# Mutating a minibinder against HypA

The target is the bacterial hydrogenase maturation factor HypA.

Target sequence: MHELSIVSGIVESVLDFVEAREIKKVLGVRLAVGELTHLEIEQLQFCYTALVEQTAVQGSTLEVDVVPARVSCPHCLYEGLPKYWEDALSMAPVPTLQCPQCGKATEATQGHECAIKTIKYVT

Starting binder: QIKIPAEVEPINENILRARATLDLDGRRYEFIVDVPAEYPIVNVHDLDEGVTFDLRFEKEKREFTLLSVQ

Here is the predicted structure of the unmutated complex.
Amino acid sequence: MHELSIVSGIVESVLDFVEAREIKKVLGVRLAVGELTHLEIEQLQFCYTALVEQTAVQGSTLEVDVVPARVSCPHCLYEGLPKYWEDALSMAPVPTLQCPQCGKATEATQGHECAIKTIKYVT
Amino acid sequence: QIKIPAEVEPINENILRARATLDLDGRRYEFIVDVPAEYPIVNVHDLDEGVTFDLRFEKEKREFTLLSVQ
């Protein structure tokens, strides 16, 4: 499971942070996740809760900030939001790398993020 | 000492969710902390800027006091 692998790396990073410090309890972790990762937020949070059990960071929560996709088109010089695919069965539009102006493939300038923003703790 | 007003929401009998924003040195920091009743002093480490805020939560005044920034 892709989310499980990502969250495993996040938990390892938080445990390394804790090991380097005299921390009594980790309260929470705030993660930035780009739209273009297509990661399921609730799945990330579920995996986090499960993986922190019986570790130094058990009971901590994972908060997720979604980073919007942004693209740059090398063909027509458009910069901005990508074209979204609006599937009638989807609860939310799905970002693509398609240029909304010319329809050709773009380069993502934002939206692939998957990084810890903050760690909140007590000593 | 800088005082930072917070919006406070009870989560349960032992935890208050406190939300606050600090503008410091041209940067805006958002603190969203589930403060346990037994730990009125919390630390927020920002990985982007590499700074740690040491904050005391003042429950009655609904604010954080900034104790230090490292």

Every structure and outcome here is computed, and none is measured.

## D34M, N43G and H45Y

Binder D34 grazes target L27. Binder N43 and H45 pair backbones with target Y121 and I119 and rest against its Y121 and F17, respectively. What happens when all three change?

Predicted binding is far weaker, with no reliable placement of the binder. Flexible glycine may loosen the pairing strand, though its effect is not isolated.

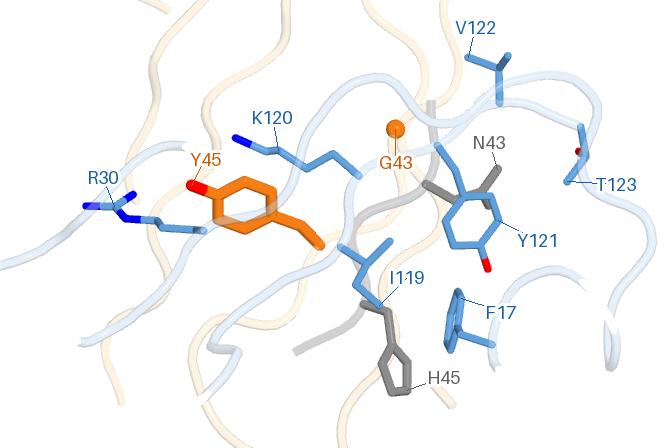
H45Y and N43G overlaid on the parent's pose near target F17, I119 and Y121, with old side chains gray, new ones orange and target residues blue. In every panel, a dashed line is a polar contact in that particular model; the description keeps to bonds found in a majority of the models.

## I32R, D34F and L47Q

Binder I32 makes a backbone hydrogen bond to target K120, and D34 grazes target L27. Binder L47 lies against target residues 116–119, pairing backbones with K117. How does this candidate fare?

It comes out far behind in the prediction, without a convincing pose. Polar glutamine may sacrifice leucine's packing.

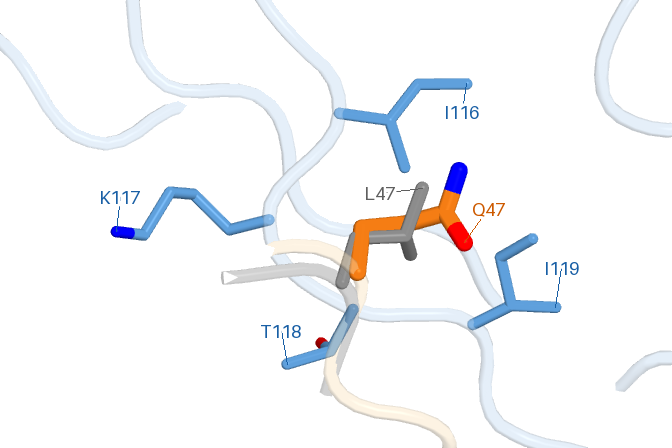
L47Q beside target I116, K117, T118 and I119.

## D34E and V42A

Both positions meet target L27, D34 lightly and V42 closely. What do a longer acid and a smaller side chain bring?

The modelled interaction gets much weaker. Binder E34 approaches target E63, A42 only brushes target Y121, and binder V44 loses its packing. Charge repulsion and reduced burial probably both matter.

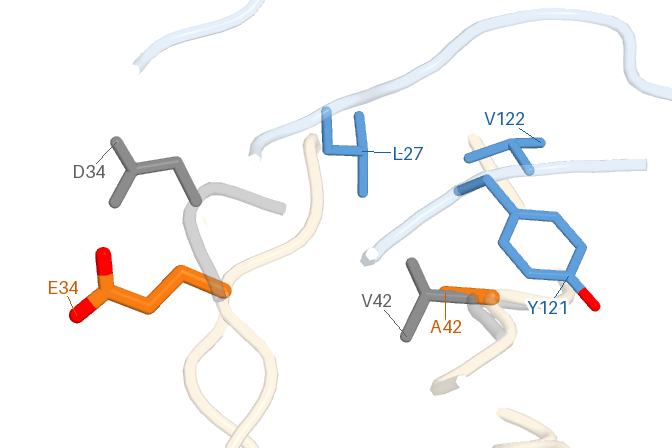
V42A and D34E with target L27, Y121 and V122.

## I41E and V42T

Binder I41 skims target V122, while V42 rests on target L27. What follows when both turn polar?

The predicted gain is large, and this candidate becomes the parent. Both new residues touch the target only lightly. Elsewhere, binder V33 and D34 engage target K120, and binder Y39 gains target L27, while E30, I32 and V44 of the binder lose contacts. The interface may settle into a better fit, but neither mutation can take sole credit.

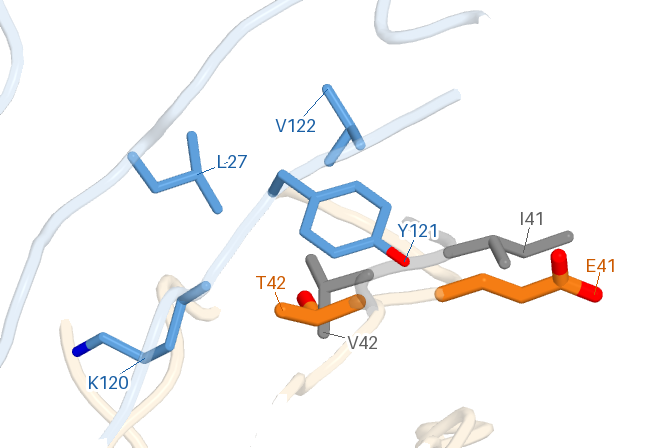
V42T and I41E among target L27, K120, Y121 and V122.

## V44I and D46I

Binder V44 lightly touches target T118, I119 and Y121. Binder D46 forms salt bridges with target R30 and K117 and a hydrogen bond with its T118. How do two isoleucines compare?

Predicted binding is much weaker, and no dependable pose emerges. Extra bulk at 44 or lost polar contacts could contribute; this pair cannot separate them.

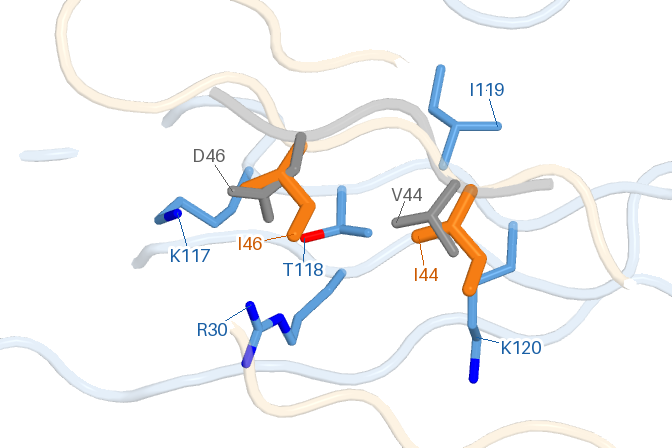
D46I and V44I overlaid on the parent's pose near target R30, K117 and T118.

## I32H, D48E and D54E

The original residues graze target R30, K117 and Y121, respectively. Does changing them matter?

The result is a large predicted loss. Binder E54 gains a hydrogen bond to target Y121, but E48 has no lasting contact, and target K117 loses a salt bridge to binder D46 and a hydrogen bond from binder L47. That end of the interface seems to loosen.

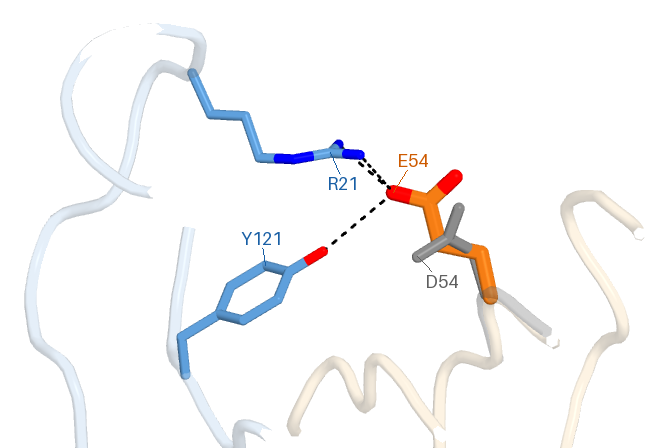
D54E with target R21 and Y121.

## I32K, T42Y and V44Y

Binder I32 brushes target R30, T42 skims target L27, K120 and Y121, and V44 sits lightly along the same target strand as Y121. What do larger residues do?

This candidate is expected to be a far weaker binder, and its placement is uncertain. Two tyrosines may crowd the paired strands.

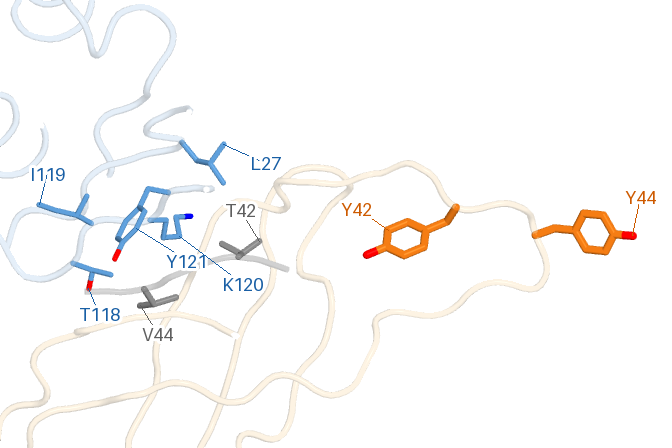
V44Y and T42Y overlaid on the parent's pose near target L27, T118 and K120.

## N43E, V44N and L47F

Binder N43 and L47 pair backbones with target Y121 and K117, with V44 making light contact between them. How does the strand respond?

The modelled interaction gets far weaker, with no trustworthy pose. Asparagine favors strands less than valine does, which may disturb the pairing.

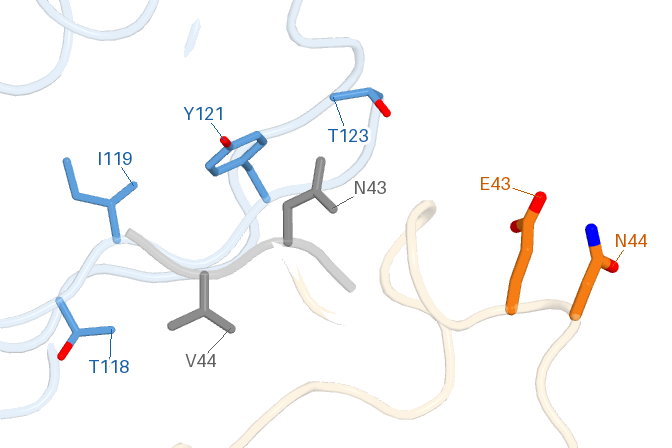
N43E and V44N overlaid on the parent's pose near target T118, I119 and Y121.

## D34R and L47F

Binder D34 and L47 make backbone hydrogen bonds to target K120 and K117, respectively. What do new side chains change?

Predicted binding is about the same, so the parent stays. Those bonds persist, and binder I32 adds one to target R30. Both positions probably tolerate these mutations because their main contacts use the backbone.

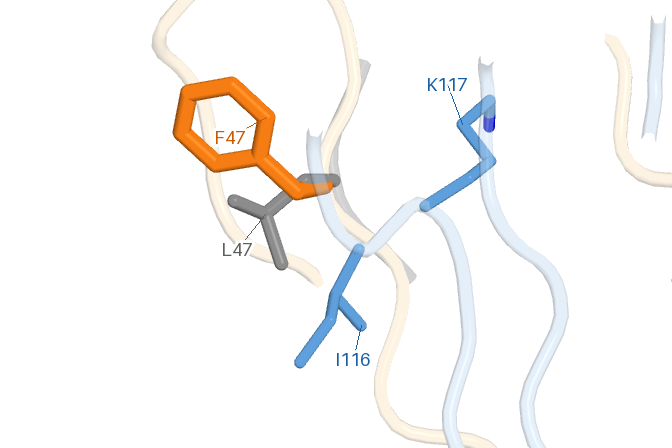
L47F beside target I116 and K117.

## E41D, N43D and D48L

Binder E41 and D48 graze target V122 and K117, while N43 pairs with and leans on target Y121. Where does this combination land?

It falls far behind in the prediction and finds no convincing placement. Aspartate is a poor strand former, so two more may destabilize the binding edge.

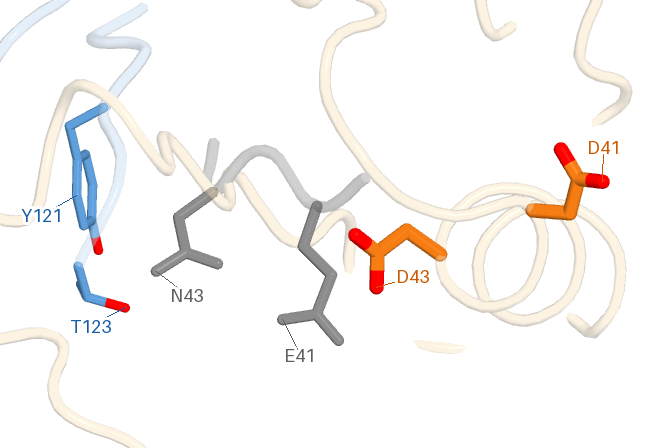
N43D and E41D overlaid on the parent's pose near target Y121 and T123.

## D34Y, H45W and D48M

Binder D34 bonds to target K120, H45 meets target F17 and I119, and D48 brushes target K117. What comes of larger, greasier residues?

A large predicted loss follows, with the pose unresolved. Tryptophan may be too bulky beside target F17, echoing H45Y, although neither mutation appears alone.

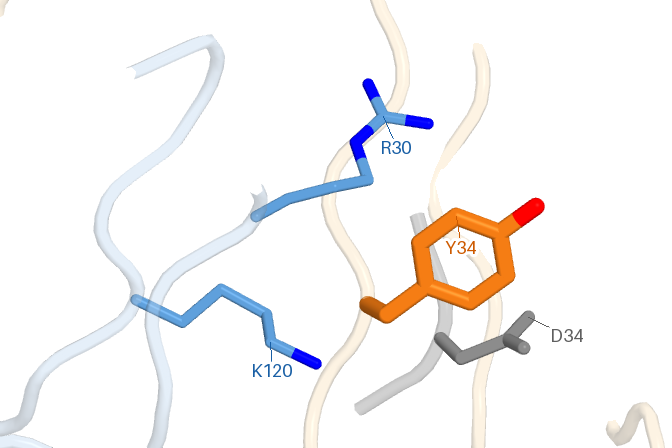
D34Y overlaid on the parent's pose near target R30 and K120.

## V44T and D48R

Binder V44 lightly meets target T118, I119 and Y121, and D48 skims target K117. What do a hydroxyl and a reversed charge do?

Predicted binding is much weaker, and the binder cannot be placed reliably. Arginine may repel target K117, or position 44 may need valine: every candidate replacing it fares poorly.

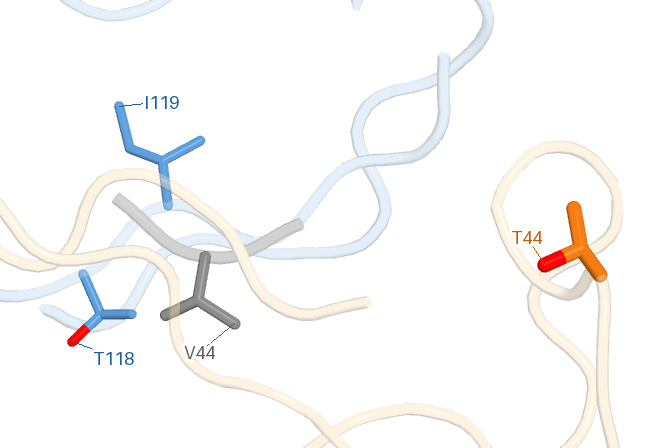
V44T overlaid on the parent's pose near target T118 and I119.

## Y39W and D46E

Binder Y39 lies against target L27 and V122, while D46 bonds with target R30, K117 and T118. How do larger relatives perform?

The prediction is essentially level, and the parent is kept. Binder W39 retains both partners, E46 loses only the bridge to target K117, and binder H45 gains packing with target I119. Similar chemistry probably preserves the fit.

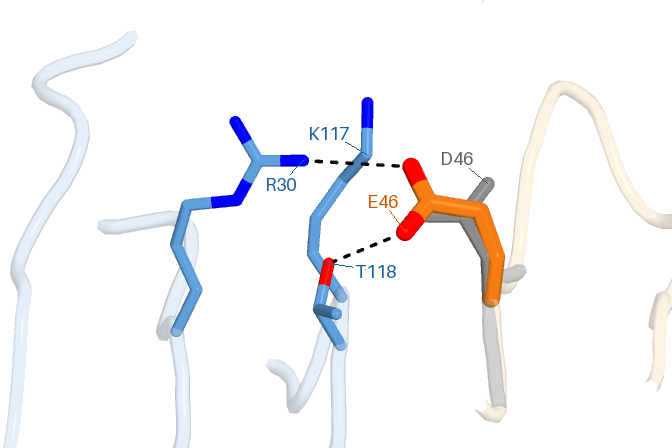
D46E with target R30, K117 and T118.

## A18P, H45L and D46I

Binder A18 has no lasting target contact. Binder H45 rests on target F17 and pairs with I119, and D46 holds its two salt bridges. What happens with nonpolar replacements?

Predicted binding is stronger, making this the new parent. Binder L45 now packs against both target F17 and I119, although I46 gives up the salt bridges. Binder V44 gains packing with target K120, and D54 bonds to target Y121.

Leucine plausibly suits this hydrophobic patch, though no mutation is isolated and contacts do not explain any role for proline. The bridges appear dispensable here, shifting suspicion for the earlier V44I and D46I loss toward V44I.

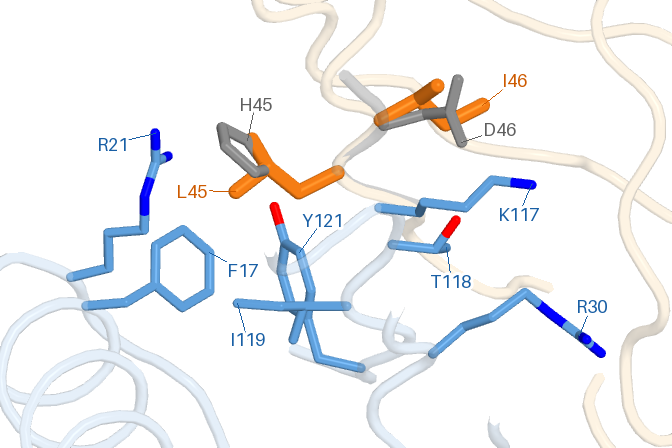
H45L and D46I among target F17, R30, K117, T118 and I119.

## V33S, T42M and L45Q

Binder V33 leans on target K120, T42 grazes target L27, Y121 and V122, and L45 covers target F17 and I119. How does this trio compare?

The modelled interaction gets much weaker. Binder M42 gains packing with target L27 and K120, but S33 hardly reaches that lysine, Q45 stops packing against target I119, and D54 loses its bond to target Y121. Lost hydrophobic contact at 33 and 45 is a likely cause.

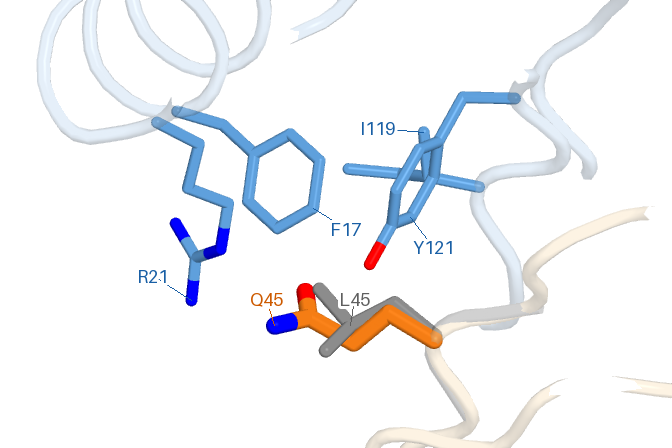
L45Q near target F17, R21, I119 and Y121.

## N43L and L45I

Binder N43 sits against target Y121, and L45 against target F17 and I119. What do these aliphatic replacements bring?

Predicted binding hardly changes, and the parent remains. Binder L43 adds target T123, and I45 adds target R21 and Y121. Meanwhile, binder V44 loses its packing with target K120 and D54 its bond to target Y121, perhaps cancelling those gains.

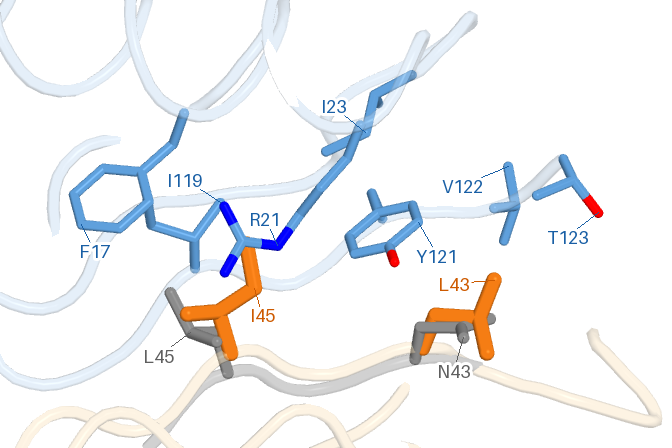
L45I and N43L among target F17, R21, I119, Y121 and T123.

## The design with A18P, I41E, V42T, H45L and D46I

The best design overall is expected to be a far stronger binder than the start.

Final sequence: QIKIPAEVEPINENILRPRATLDLDGRRYEFIVDVPAEYPETNVLILDEGVTFDLRFEKEKREFTLLSVQ

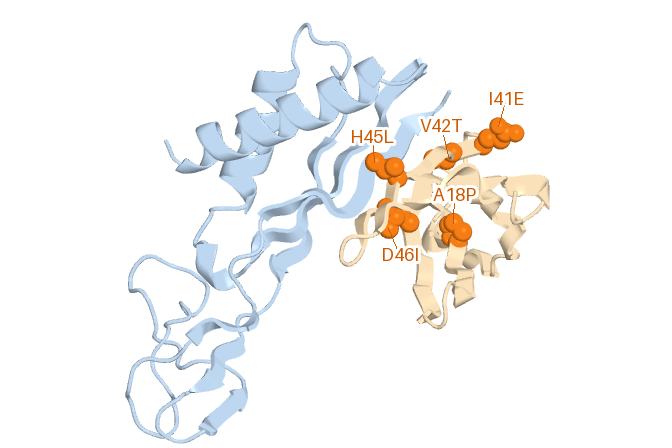
The final complex, with the target pale blue, the binder pale orange and mutated side chains as orange spheres.

## What HypA wants from a binder

The predictions favor a binder strand whose positions 43, 45 and 47 pair backbones with target Y121, I119 and K117. Position 45 does best with leucine against target F17 and I119, with isoleucine comparable alongside L43. Position 47 accepts leucine or phenylalanine, and 46 need not be acidic.

Around that strand, the models favor an aromatic residue at 39 against target L27 and V122, P36 on target L27, and valines at 33 and 44 against target K120. They also favor binder E41 with T42, and D54 forming a salt bridge to target R21 and a hydrogen bond to target Y121.

Since mutations come in groups, the warnings are tentative. The predictions disfavor replacing binder V44, glycine or acids at 43, alanine or bulky residues at 42, large aromatics at 45, and glutamine at 45 or 47.